Q: A lone tryptophan sits in a loop of this binding site, alongside strands bearing tyrosines, small residues and a few charges. What are the two proteins?

A: The target is an abnormal spindle-like microcephaly-associated protein ASH domain-containing protein from Bdellovibrionales, possibly just one domain of it. The binder is a nanobody. All structures and binding effects here come from computed models of the complex, not from measurement.

Q: So the target sequence is: MLKLILSSVTALLMSMTAQAATLTIPTTDLHLSGGTVHAQADQYYRYDFGTTSRNFPVYREFYLRNDGPGDLFVHQIAISGGDYYASYNCPRVLPARTYCTISVRFQPWNEGFSTGRLYIDTSSGLITMNFTGWGRNY

And the starting nanobody is: EVQLVESGGGLVQAGGSLRLFCAASGFTFSSYAMAWLRQAPGKRREWVALILASGRAFYADSVKDRFTISRDNAKNTVSLQMNSLKPEDTAIYFCARNGNGAYDLWGQGTQVTVSS

In silico complex, binder last:
Amino acid sequence: MLKLILSSVTALLMSMTAQAATLTIPTTDLHLSGGTVHAQADQYYRYDFGTTSRNFPVYREFYLRNDGPGDLFVHQIAISGGDYYASYNCPRVLPARTYCTISVRFQPWNEGFSTGRLYIDTSSGLITMNFTGWGRNY
Amino acid sequence: EVQLVESGGGLVQAGGSLRLFCAASGFTFSSYAMAWLRQAPGKRREWVALILASGRAFYADSVKDRFTISRDNAKNTVSLQMNSLKPEDTAIYFCARNGNGAYDLWGQGTQVTVSS
């Protein structure tokens, strides 16, 4: 009885949330699978920081999750934009079924549109995150 | 002393080529991602290219397929080969070290001027 009720509600919610998810909510969870020998395709994400005042920081946390049965080697985290900064607690070896946090700060120096990219290079693949944001004069 | 020194800038006709160099000293160069950024007069500094410690390279859309970033860890240099230059590529080009989630060391820049 509980499974039947959850199944019916889940089906309705999945239908509604699927439409909402395709239109509104980017994921904060970045999934890789350590300890496999599978070739993994590069992953690409977007995140819009929106508008903030010049020199006023806005933060967004992302979670790098190792869903695999073995270690994920985090070779390098690098960032390309001049208004975007990363702070992270990712170890060089991320154990199976664990995660680490990558906090990205958008702090525009000048008024206007700003872009940046975060690269997460691992033994299981590369993640590229594309950022947009806007600085305003107040 | 820890520093980056750019060279190879100059005046070139549209459609021409230039190669920029960046010499690094005073740190373990092979452990860092390196990048080129540029700033045109009256414009914001923008990212151009980035090369990971592994040698994997990435480019801004505006320069993709025209520019090539490379590194020589034995000589502690990063270079930028610029082909099919356009007047809009006119800028001061900066070499930067990418460490700890930021650009944490900058050169003084080298001027590139592309005449039409």

How are they numbered?

A: Sequentially along each chain, with no antibody numbering scheme. Every replacement is in the nanobody, and each design is compared with the current lead, initially this starting sequence.

Q: What does p.Asn98Gln + p.Gly101Val do in CDR3?

A: Asn98 rests on target Ala78 and hydrogen-bonds to the backbone of target Ile79, while Gly101 makes a backbone-to-backbone hydrogen bond with target Ala86. The pair is predicted to be harmful. Gln98 keeps its bond and adds packing on Ile79, but Val101 only grazes target Ala86 and Ser87, and the Ala86 bond passes to nanobody Ala102. Nanobody Trp47 and Tyr103 lose their packing on target Arg117 and Ser80, respectively. The loop may shift without finding a seat for the valine.

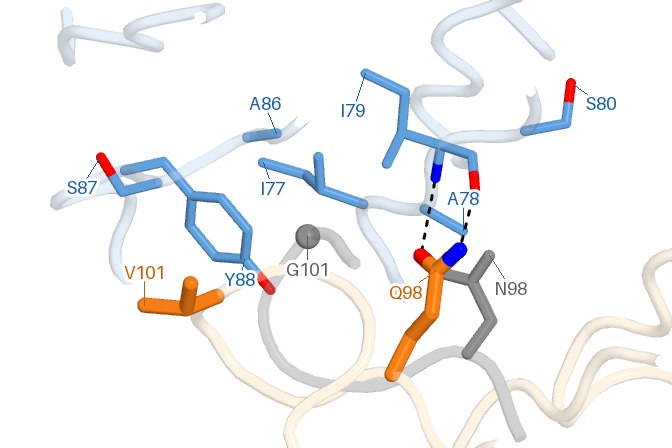
The site of p.Asn98Gln + p.Gly101Val beside target Ala78, Ile79 and Ala86, with old side chains gray, new ones orange and target residues blue. In every panel, a dashed line is a polar contact in that particular model; the text goes by what most predictions agree on, which may be fewer bonds.

Q: What about p.Ala102Phe + p.Tyr103Leu?

A: Ala102 brushes target Ile79 and Tyr85, and Tyr103 lies against target Ser80 and Gly81. The predicted effect is negative. Phe102 settles on Tyr85, but Leu103 hardly reaches Ile79. A flat ring probably covers the serine-glycine stretch better than a branched side chain does.

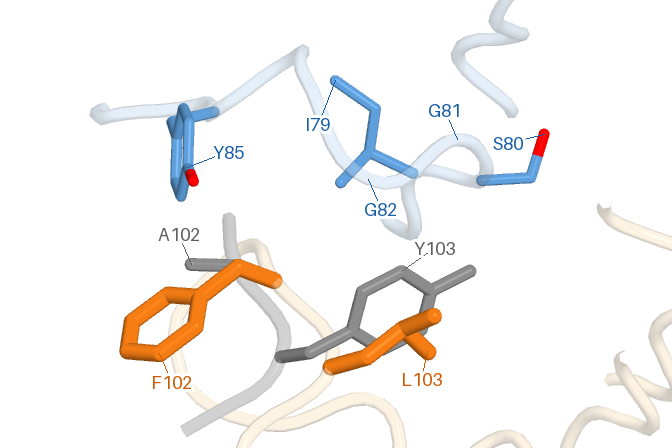
Close-up of p.Ala102Phe + p.Tyr103Leu with target Ile79, Ser80, Gly81 and Tyr85.

Q: And p.Tyr32Ile + p.Ser54Thr?

A: Tyr32 in CDR1 just touches target Gln76, and Ser54 in CDR2 just touches target Asp121. This design is expected to reduce affinity. Both new residues stay equally marginal, and framework Arg44 even gains a hydrogen bond to the backbone of target Glu111, so the contacts do not explain the result.

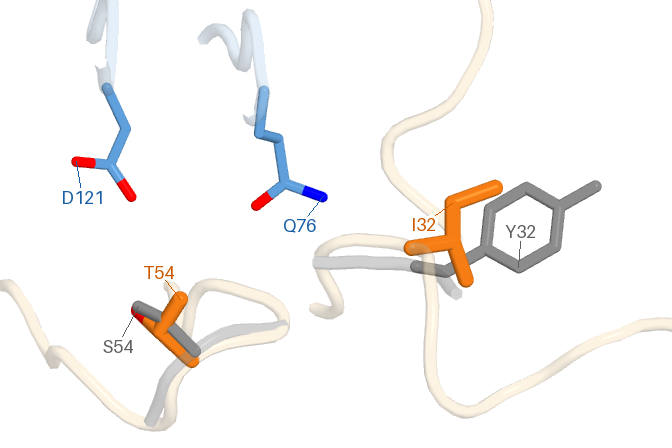
Close-up of p.Tyr32Ile + p.Ser54Thr with target Gln76 and Asp121.

Q: How does p.Phe58Glu + p.Gly101Tyr fare?

A: Phe58 in CDR2 presses against target Tyr119 and Leu126, and Gly101 has its backbone bond to target Ala86. The combination is predicted to be very harmful, and no reliable bound arrangement emerges. A charge on that hydrophobic patch could be costly, as could a large ring in place of glycine, but the two cannot be separated.

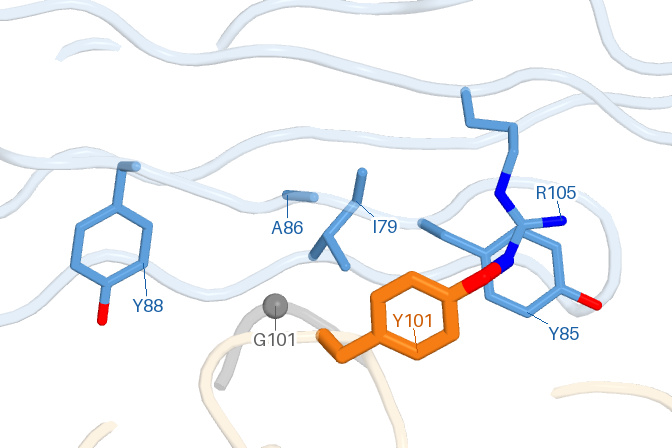
The p.Gly101Tyr replacement with target Ile79, Tyr85, Ala86, Tyr88 and Arg105.

Q: What happens with p.Ser54Asn + p.Phe58Ile?

A: Ser54 sits at the edge of target Asp121, and Phe58 covers target Tyr119 and Leu126. The predicted effect is strongly negative, again without a trustworthy model of the complex. Both designs that remove the ring at 58 fare badly, hinting that hydrophobicity alone is not enough, though each has a second replacement.

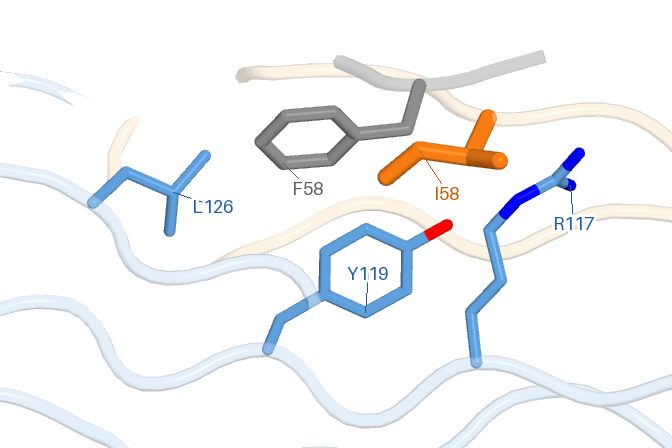
The p.Phe58Ile replacement with target Arg117, Tyr119 and Leu126.

Q: What does p.Tyr103Gly do by itself?

A: It removes the ring lying over target Ser80 and Gly81, and is predicted to be harmful. Gly103 makes no lasting contact. Nanobody Ala33 gains a backbone hydrogen bond to target Gln76, but Gly101 loses its bond to target Ala86 and Trp47 leaves target Arg117. The tyrosine may help position CDR3 as well as supply surface.

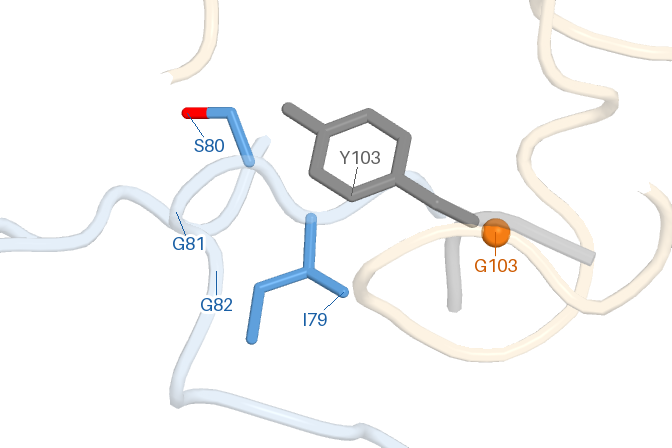
Close-up of p.Tyr103Gly with target Ile79, Ser80, Gly81 and Gly82.

Q: And p.Asn98Ser alone?

A: Asn98 provides packing on target Ala78 and the bond to the backbone of target Ile79. Shortening it is expected to reduce affinity. Ser98 only skims those residues, and nanobody Tyr103 slips off target Ser80. Serine is polar but apparently too short to reach the strand's backbone.

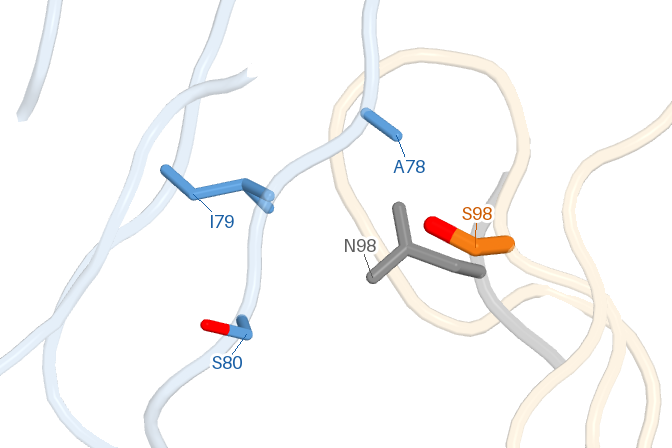
Close-up of p.Asn98Ser with target Ala78, Ile79 and Ser80.

Q: How about p.Arg56Lys + p.Asn98Gln?

A: Arg56 in CDR2 forms a salt bridge with target Asp42 and leans on target Leu126, while Asn98 holds target Ala78 and Ile79. The pair is predicted to be helpful and becomes the current lead. Lys56 pairs with target Asp121 instead, which nanobody Ser54 now also hydrogen-bonds. Gln98 keeps the backbone bond and packs on both Ala78 and Ile79. Framework Arg44 gains packing on target Trp109, although the Trp47 contact with target Arg117 and the Tyr103 contact with target Ser80 go. The polar cluster around Asp121 is a plausible cause, but neither replacement is tested alone.

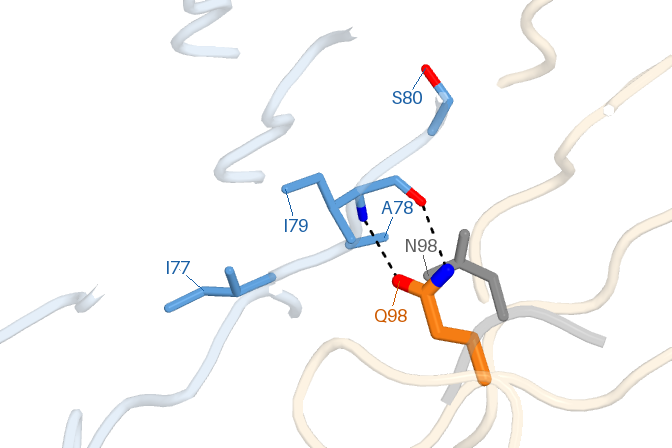
The p.Asn98Gln replacement with target Ile77, Ala78, Ile79 and Ser80.

Q: With those two in place, what does p.Leu52Val + p.Ala53Thr do?

A: Leu52 in CDR2 spans target Gln76 and Asp121, and the backbone of Ala53 hydrogen-bonds to Gln76. This design is expected to reduce affinity sharply. Thr53 keeps that bond and adds another, plus packing, on Gln76. However, Val52 packs on target Tyr119 instead, and nanobody Ser31 loses its backbone bond to Gln76. Leucine's reach may matter more than the extra contacts, or threonine may disturb the arrangement around Gln76.

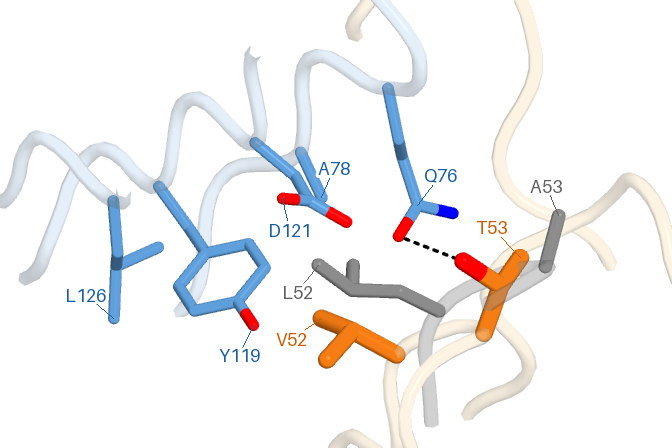
Close-up of p.Leu52Val + p.Ala53Thr with target Gln76, Ala78, Tyr119, Asp121 and Leu126.

Q: And p.Ala33Leu + p.Asn100Trp?

A: Ala33 in CDR1 lightly meets target Gln76 and Ala78, and Asn100 in CDR3 skirts target Ala86, Ser87 and Tyr88. The predicted effect is heavily negative. Leu33 packs on Ala78 and Trp100 on Tyr88, but two hydrogen bonds disappear: nanobody Ser31 to Gln76, and nanobody Ser54 to target Asp121. The added bulk may prop the surfaces apart.

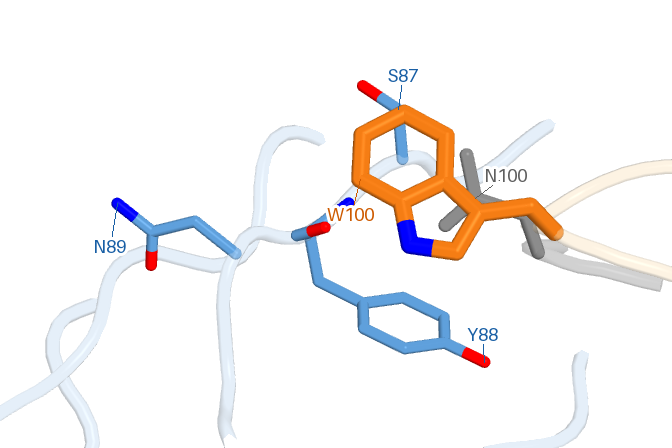
The p.Asn100Trp replacement with target Ser87, Tyr88 and Asn89.

Q: What comes of p.Gly99Ala + p.Gly101Val?

A: Gly99 has no consistent contact, and Gly101 bonds through its backbone to target Ala86. Together the replacements are expected to enhance affinity, and both enter the current lead. Ala99 still makes no stable contact, but Val101 nestles among target Ile77, Ala78, Ile79, Ala86 and Tyr88, and nanobody Asn100 gains a hydrogen bond to Tyr88. The same valine hardly touched the target in the first design, which lacked Ala99 and Lys56. Its fit therefore seems to depend on context, perhaps because alanine restricts the loop's shape.

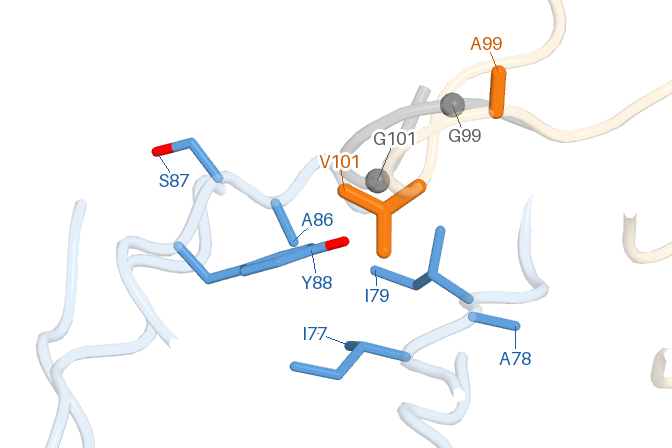
Close-up of p.Gly99Ala + p.Gly101Val with target Ile77, Ala78, Ile79, Ala86 and Tyr88.

Q: What does p.Ala102Lys do on that background?

A: Ala102 now has no regular contact with the target. The predicted effect is positive, so the lysine joins the current lead. Lys102 hydrogen-bonds to the backbone of target Ala86. As the only replacement, it earns the credit, probably by engaging the backbone that Gly101 once held while Val101 keeps its packing.

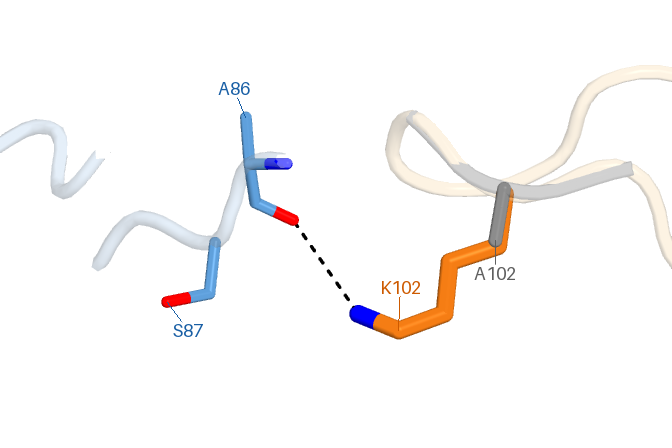
Close-up of p.Ala102Lys with target Ala86 and Ser87.

Q: How does p.Tyr32Trp + p.Asn100Phe turn out?

A: Tyr32 is in faint contact with target Gln76, and Asn100 hydrogen-bonds to target Tyr88. The pair is predicted to be severely harmful, leaving no dependable binding position. Phenylalanine cannot make asparagine's side-chain hydrogen bonds, and both designs with a large ring at 100 do poorly, although Trp32 may share the blame here.

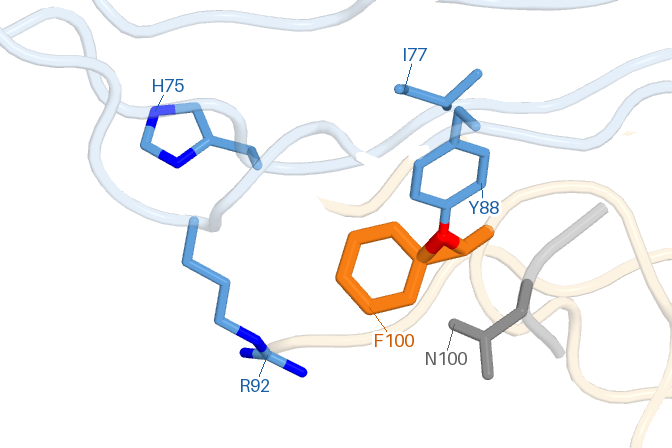
The p.Asn100Phe replacement with target His75, Ile77, Tyr88 and Arg92.

Q: What about p.Phe58Tyr + p.Val101Ala?

A: Phe58 sits on target Tyr119 and Leu126, and Val101 on target Ile77, Ala78, Ala86 and Tyr88. Affinity is expected to fall. Tyr58 keeps Tyr119 but loses Leu126, Ala101 loses Ala86, and nanobody Tyr59 gives up its backbone bond to target Arg117. Both hydrophobic patches appear less well covered, and either could account for the result.

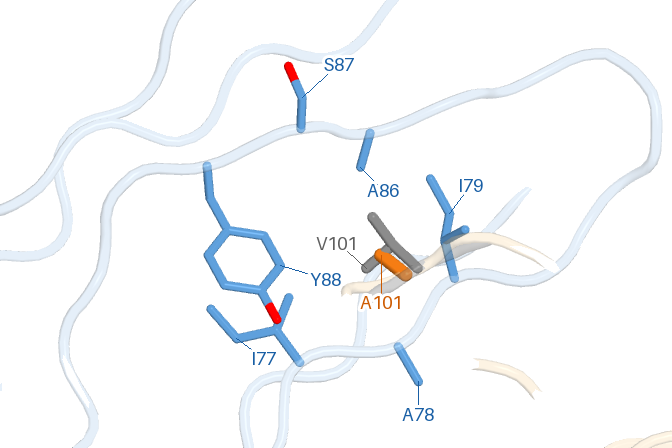
The p.Val101Ala replacement with target Ile77, Ala78, Ala86 and Tyr88.

Q: And p.Ala53Glu + p.Val101Met?

A: Ala53 has its backbone bond to target Gln76, and Val101 fills the patch between target Ile77 and Tyr88. The predicted effect is strongly negative, and the complex cannot be modelled with confidence. Methionine may be too long for the patch, or glutamate unwelcome near the acidic target Asp121.

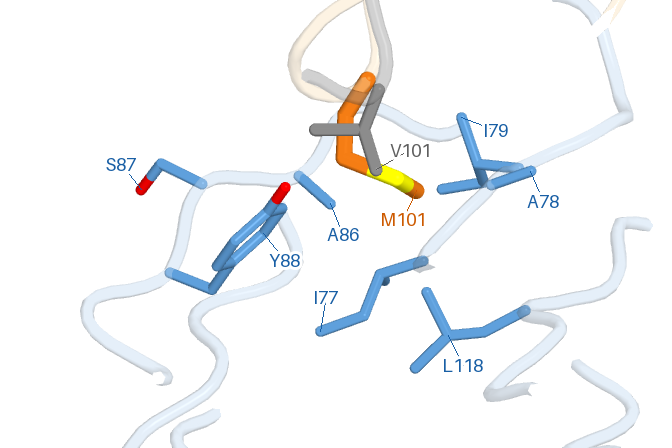
The p.Val101Met replacement, laid onto the earlier design's pose, with target Ile77, Ile79, Ala86, Tyr88 and Leu118.

Q: Which design is best overall?

A: The one carrying p.Arg56Lys + p.Asn98Gln + p.Gly99Ala + p.Gly101Val + p.Ala102Lys. It is predicted to bind far better than the start, with a confidently modelled interface.

Its sequence is: EVQLVESGGGLVQAGGSLRLFCAASGFTFSSYAMAWLRQAPGKRREWVALILASGKAFYADSVKDRFTISRDNAKNTVSLQMNSLKPEDTAIYFCARQANVKYDLWGQGTQVTVSS

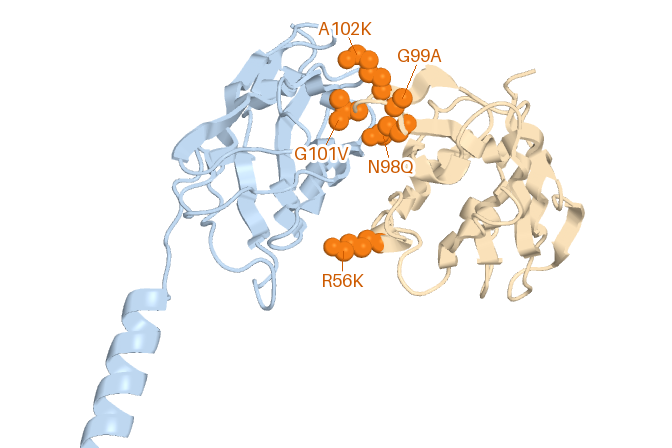
The whole final complex, with the target pale blue, the nanobody pale orange and side chains that differ from the start as orange spheres.

Q: What does this target want from a binder?

A: In CDR3, the predictions favor an amide at 98 long enough to reach the backbone of target Ile79, and a compact hydrophobic residue at 101 between target Ile77 and Tyr88, here valine supported by Ala99. Around it they favor Asn100 bonding to target Tyr88 and Lys102 bonding to the backbone of target Ala86. Tyr103 seems worth keeping, although it is no longer a main contact.

In CDR2, they favor Phe58 on target Tyr119 and Leu126, Leu52 and a small residue at 53 beside target Gln76, and Ser54 and Lys56 around target Asp121. Leu50 on target Tyr119 and the Tyr59 backbone bond to target Arg117 complete that side, while framework Arg44 meets target Asp83 and Trp109 and Trp47 rests on target Ser80.

They disfavor shortening 98 or stripping the ring from 103. With less certainty, since these replacements come in pairs, they also disfavor replacing Phe58, altering 52 and 53, and putting bulky side chains at 33, 100 or 101.